# A minibinder for a GIY-YIG domain-containing protein

The target is a GIY-YIG domain-containing protein from Pseudomonadota.

Target sequence: MSASKRQAIRDFKERKVSAGIYVLRCEAAGAAWIGVSRNIDAQENSVRFALRMGSHPNRDLQAALRAHGADALSYEVLERIEDPDLSPMGLTDELKRREAHWLAALGARKLA

Starting binder: SNLTVDEAVEIVRRYAKEEGDDEALALVNSASDSIIERLLRYAEEGDDELIKKRAEELANQYPDFNSGVYLFIAFALSDYIEENQ

This is the structural model for those sequences.
Amino acid sequence: MSASKRQAIRDFKERKVSAGIYVLRCEAAGAAWIGVSRNIDAQENSVRFALRMGSHPNRDLQAALRAHGADALSYEVLERIEDPDLSPMGLTDELKRREAHWLAALGARKLA
Amino acid sequence: SNLTVDEAVEIVRRYAKEEGDDEALALVNSASDSIIERLLRYAEEGDDELIKKRAEELANQYPDFNSGVYLFIAFALSDYIEENQ
Repeated sequence: MSASKRQAIRDFKERKVSAGIYVLRCEAAGAAWIGVSRNIDAQENSVRFALRMGSHPNRDLQAALRAHGADALSYEVLERIEDPDLSPMGLTDELKRREAHWLAALGARKLA
Repeated sequence: SNLTVDEAVEIVRRYAKEEGDDEALALVNSASDSIIERLLRYAEEGDDELIKKRAEELANQYPDFNSGVYLFIAFALSDYIEENQ
């Protein structure tokens, strides 16, 4: 594997980005989906791109987009997780805990 | 490339062991076939900047692993394909 590929992998693993919890809502479909992100600042663009390309793995969300159009989907960041002392496992556990909270609070579906 | 999912998994396991990347090994051992097929398709595109973008998108969709872990797998497959064409 080339040195440039190894460097890119290290750069991706070492980036300081904020994780978070977000929600996608489609009032026309009567539905909301909770998602988890390890890069919350890029998440809206990433998920909207995947949906536009027809490549998002959540079939219900993809169907809602097809039925109601992109303008019917709203996006909101619910929480940001910026604790610099969390280990990789600690971050995973915190994201699961926060996801479960918001699933219950909003009566929403899991996105992933 | 005509790699099957099983062949792709074995290639990645070899690269992960050589590089000492325990997270990549864990991902490839647990990932669904559909995730491996996506990573293989990304690797077949052969454009490193596009592969980086795809790895970020995949990590946002499947957040159990850091984007660098998905990038490792896609780059390992890309490197193999380049060397065997």

Every structure and outcome here is a computed prediction, with no laboratory measurement behind it.

## Helix 3, the contact loop and helix 5

Round 1 makes R38->K in binder helix 3, where the arginine has no lasting contact with the target. Introducing it raises predicted affinity greatly. The lysine makes no lasting contact either, and although binder P63 now reaches target A112, the contacts do not explain so large a gain. The variant becomes the parent sequence, on which further mutations are made.

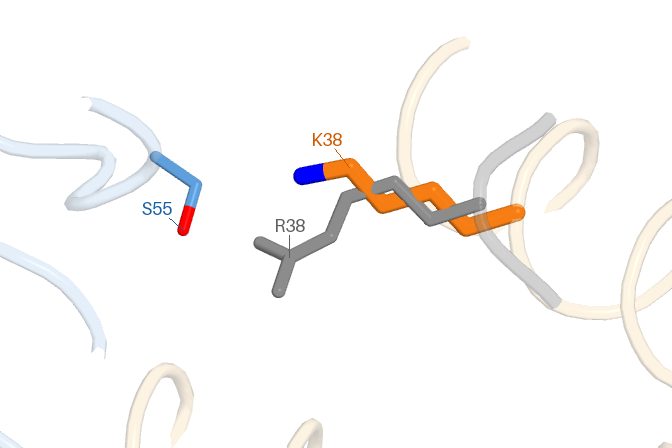
R38->K near target S55, with the old side chain gray, the new one orange and the target blue. Only one of the repeated predictions is pictured each time, with dashes for its possible hydrogen bonds; the text goes by what most predictions agree on, which may be fewer bonds.

Round 2 pairs Q61->A with P63->N. Binder Q61 rests on target P57, while P63, in the loop after helix 4, lies against target V36 and A112 and makes a backbone hydrogen bond to target R38. The pair is predicted to bind far more loosely and is dropped. A61 only grazes target S46, and N63 has no settled partner. Losing proline's rigidity and nonpolar surface may matter, though either mutation could be responsible.

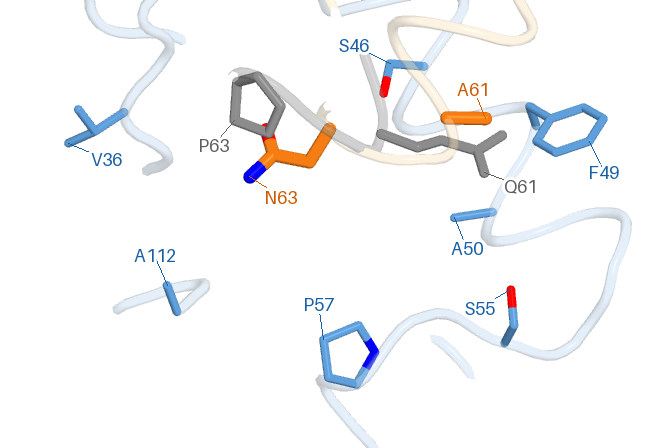
Q61->A and P63->N, with target V36, S46, P57 and A112.

Round 3 makes S67->N and L71->E in helix 5. Binder S67 touches target F12 and hydrogen-bonds to R15, and binder L71 nestles among target A8, I9 and F12. The mutations sharply weaken predicted binding and are discarded. No reliable complex emerges, plausibly because a charge in that nonpolar patch is costly, though N67 may contribute.

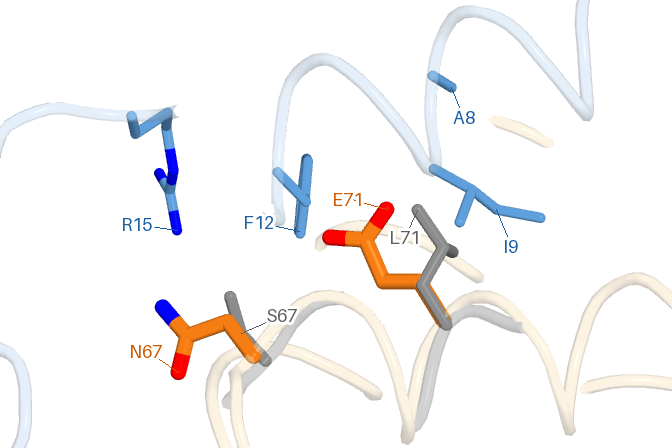
S67->N and L71->E laid onto the earlier pose, with target A8, I9, F12 and R15.

Round 4 tests F65->L, at a loop residue that only brushes target R38. The computed effect is strongly unfavorable, so F65 stays. The binder can no longer be placed with confidence. So light a contact cannot explain this, and the ring may instead support the loop's shape.

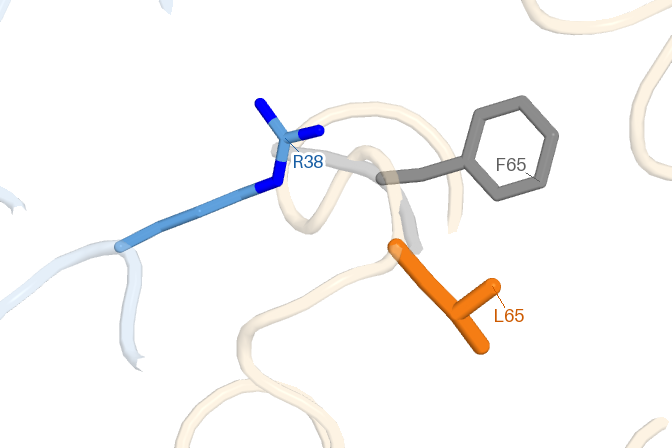
F65->L laid onto the earlier pose, with target R38.

## Facing the target's helices

Round 5 combines D48->V and G68->D. Binder D48 forms a salt bridge with target K5, and G68 scarcely reaches target I9, F12 and K13. Introducing the pair raises predicted affinity, and both join the parent sequence. V48 gives up the bridge, but D68 lies against target F12 and K13, perhaps filling space that glycine leaves empty beside a positive charge. Binder F75 gains target A8 and binder D79 bridges to K5, while binder D21 loses its bridge to K13. Neither mutation can take sole credit.

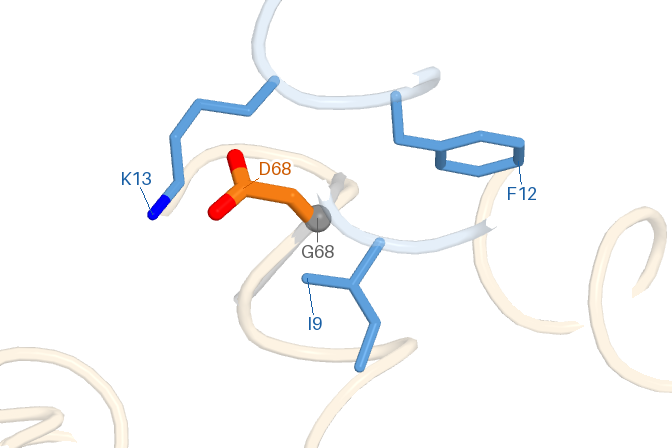
G68->D, with target I9, F12 and K13.

Round 6 makes N60->E and F65->T. Binder N60 hydrogen-bonds to target S46 and makes a backbone hydrogen bond to Q43, while F65 skims target R38. Binding is expected to be far looser, and the parent sequence stands. No dependable binding mode appears. Losing the F65 ring might suffice, as round 4 suggests, so the cost of E60 is unclear.

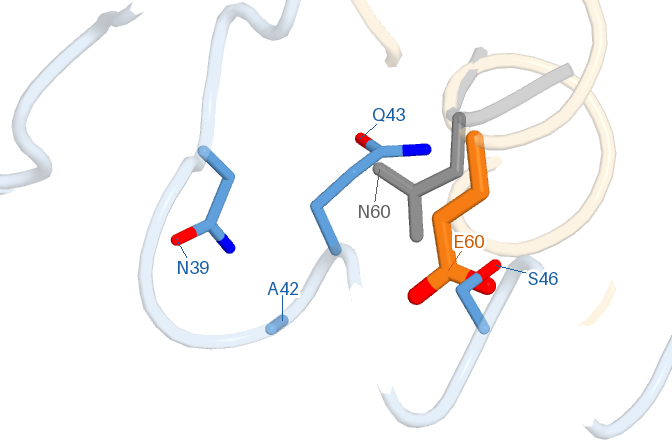
N60->E laid onto the earlier pose, with target N39, A42, Q43 and S46.

Round 7 tries N60->I and S67->Y, replacing the hydrogen-bond partners of target S46 and R15, respectively. The pair greatly weakens modelled binding and is set aside. The binder's placement becomes uncertain. Isoleucine's side chain cannot hydrogen-bond, and tyrosine may be too bulky beside target F12.

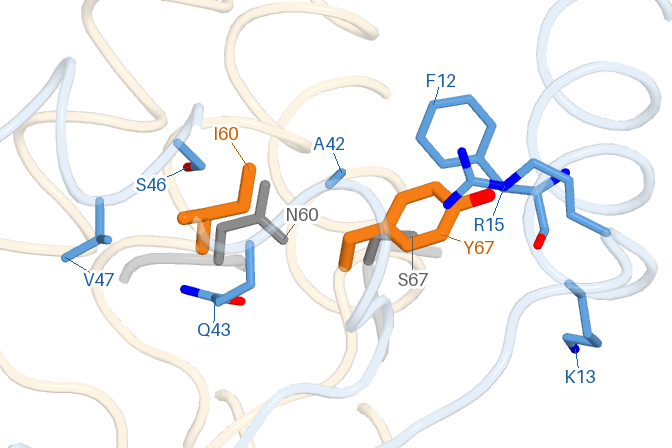
N60->I and S67->Y laid onto the earlier pose, with target F12, R15, Q43 and S46.

Round 8 makes Y15->V and D79->I. Binder Y15, in helix 1, lightly touches target M1, and D79, in helix 5, pairs with target K5. The predicted effect is highly unfavorable, and neither is kept. No convincing complex forms. Two beta-branched residues may strain their helices, or the tyrosine may help hold the fold together.

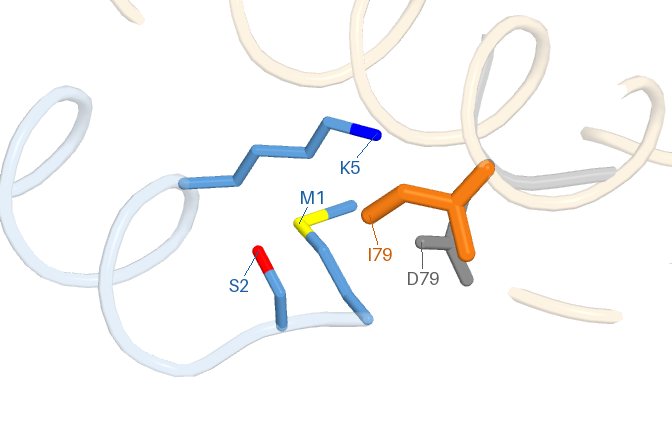
D79->I laid onto the earlier pose, with target M1, S2 and K5.

Round 9 combines D68->G with E82->K. Binder D68 sits against target F12 and K13, and E82 forms a salt bridge with target K5. Introducing both lowers predicted affinity steeply, so they are rejected. G68 makes only faint contact, K82 puts a positive charge beside K5, and binder E56 and N60 lose some contacts. Both lost packing and repulsion are plausible causes.

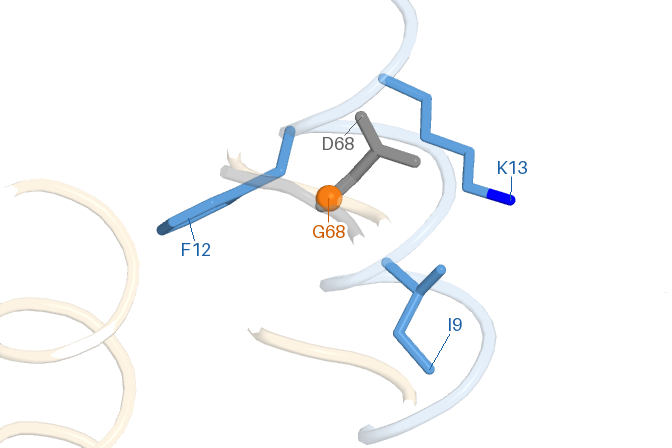
D68->G, with target I9, F12 and K13.

Round 10 makes F75->E and S78->E. Binder F75 covers target M1, K5, A8 and I9, while S78 just reaches K5. The variant is predicted to be much looser and is dropped. It has no reliable placement, probably because glutamate cannot replace a broad nonpolar ring, although E78 may share the blame.

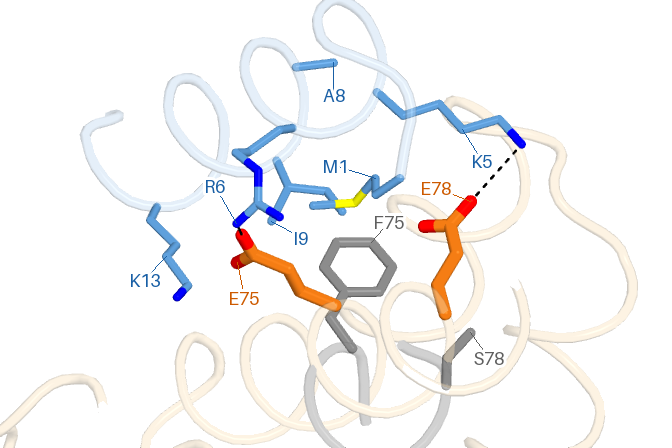
F75->E and S78->E, with target M1, K5, A8 and I9.

## The rim and the contact loop

Round 11 tests E57->F in helix 4, where the glutamate grazes target S46. The mutation greatly weakens predicted binding and is not kept. F57 finds no stable partner. An exposed ring may be costly in this parent sequence, but the contacts leave the size of the loss unexplained.

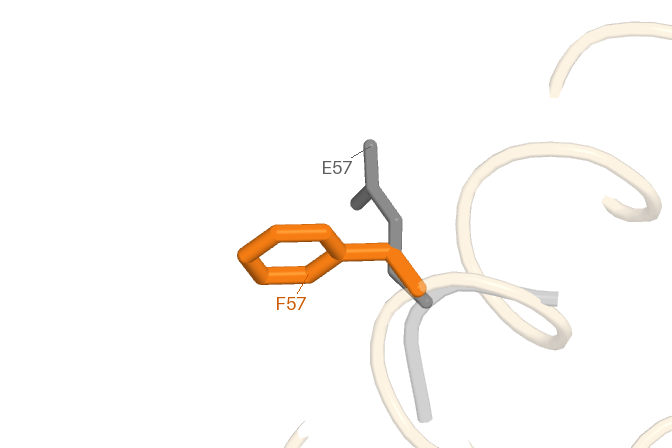
E57->F, with the old binder laid onto the new pose.

Round 12 makes Y62->R, at a loop residue that leans on target P57. The computed effect is strongly unfavorable, and Y62 stays. The complex becomes ill defined. Aromatic rings stack well on proline, and a flexible, charged arginine is probably a poor substitute.

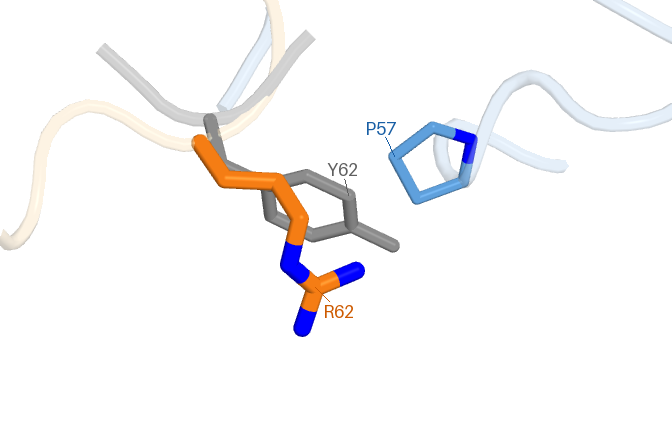
Y62->R, with target P57.

Round 13 tries E82->Y, replacing a salt-bridge partner of target K5. Introducing it keeps predicted affinity about the same, and the parent sequence is retained. Y82 makes no persistent contact, so this bridge appears dispensable. Its loss alone is therefore unlikely to explain round 9.

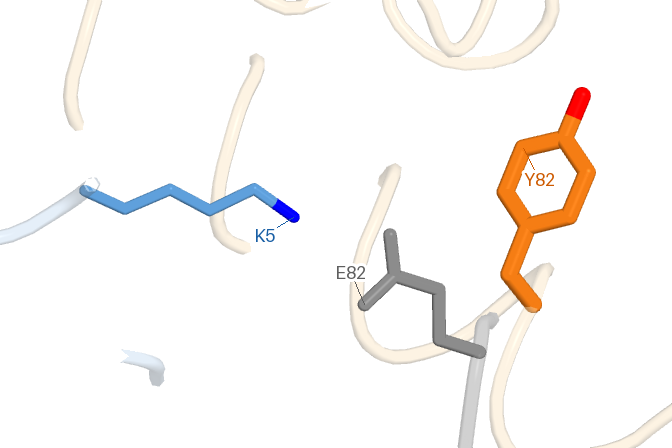
E82->Y, with target K5.

Round 14 pairs E56->L with P63->S. Binder E56 forms a salt bridge with target R15 and a hydrogen bond with N39, and P63 contacts target V36, R38 and A112. Binding is expected to be far looser, so both are discarded. No trustworthy arrangement is found. Leucine cannot make those polar bonds, and serine may slacken the loop.

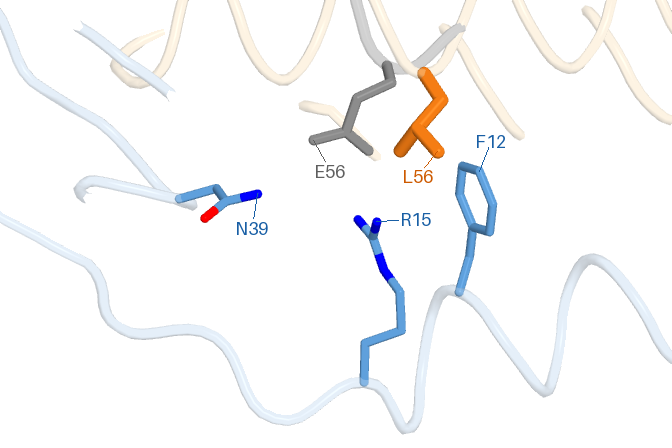
E56->L laid onto the earlier pose, with target F12, R15 and N39.

## The two ends of helix 4

Round 15 makes V48->T and D79->N. Binder V48 brushes target K5, and D79 forms a salt bridge with it. The pair leaves predicted binding essentially unchanged and is not adopted. T48 has no regular partner and N79 skims target M1, S2 and K5, while binder Q61 gains hydrogen bonds to target S46 and H56. These may offset the lost bridge, or it may matter little.

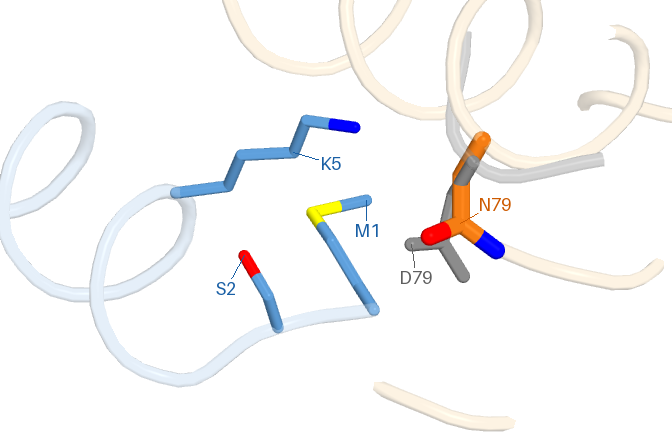
D79->N, with target M1, S2 and K5.

Round 16 combines V48->E and Q61->L. Binder V48 lies at the edge of target K5, and Q61 rests on target P57. The predicted effect is favorable, and both enter the parent sequence. E48 lies along K5, forms a salt bridge with it and hydrogen-bonds to target S4, as binder D79 loses its own bridge. L61 covers target A50 as well as P57. Glutamate's reach and leucine's nonpolar surface both seem suitable, but their contributions cannot be separated.

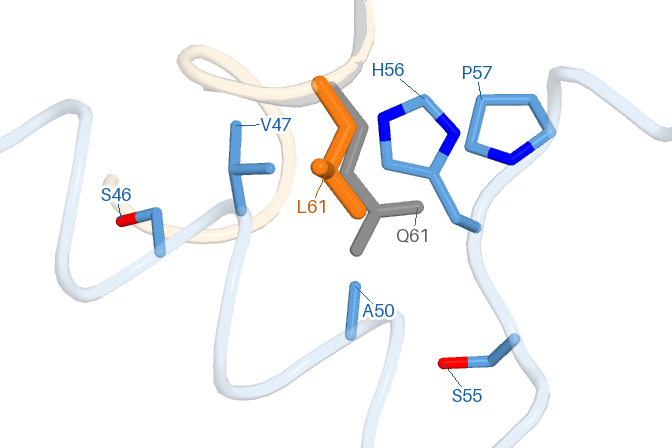
Q61->L, with target S46, A50, H56 and P57.

Round 17 makes E57->F and S67->A. Binder E57 lightly touches target S46, and S67 contacts target F12 and hydrogen-bonds to R15. Introducing them keeps predicted affinity about level, so the parent sequence stands. F57 now settles on target S46, F49 and A50, perhaps helped by neighboring binder L61, absent in round 11. A67 keeps the F12 contact but loses the hydrogen bond, so a gain and a loss may cancel.

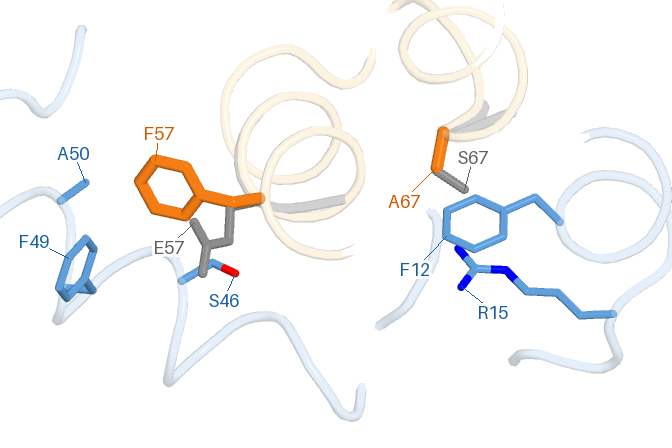
E57->F and S67->A, with target F12, R15, S46, F49 and A50.

## The interface as a whole

The best design comes from round 16 and carries R38->K, D48->E, Q61->L and G68->D relative to the start. It is predicted to bind far better than the starting binder, with a confidently modelled interface.

Final binder: SNLTVDEAVEIVRRYAKEEGDDEALALVNSASDSIIEKLLRYAEEGDEELIKKRAEELANLYPDFNSDVYLFIAFALSDYIEENQ

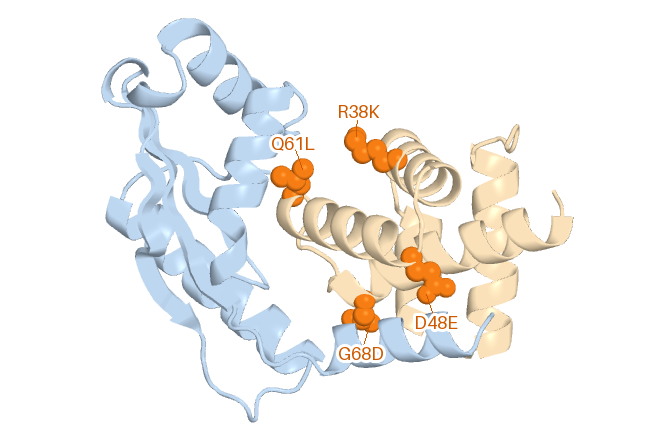
The final complex, with the target pale blue, the binder pale orange and side chains that differ from the start as orange spheres.

The predictions favor a nonpolar face, binder L71, F72 and F75, against target M1, A8, I9 and F12. Beside it they favor aspartate at binder position 68 and a small residue at 67. A second patch sets binder L61 and Y62 on target P57, and binder P63 on target V36. Binder F65 and K38 are preferred despite little direct contact.

Around these patches, the favored binder is polar: E56 meets target R15 and N39, N60 meets target Q43 and S46, and E48 meets target K5. Acidic residues suit the surroundings of K5, although individual bridges appear expendable. The predictions argue against charging the nonpolar face, enlarging residue 67, placing lysine beside target K5, or replacing the loop's aromatic rings and proline. Of these warnings, only those for binder Y62 and F65 rest on single mutations.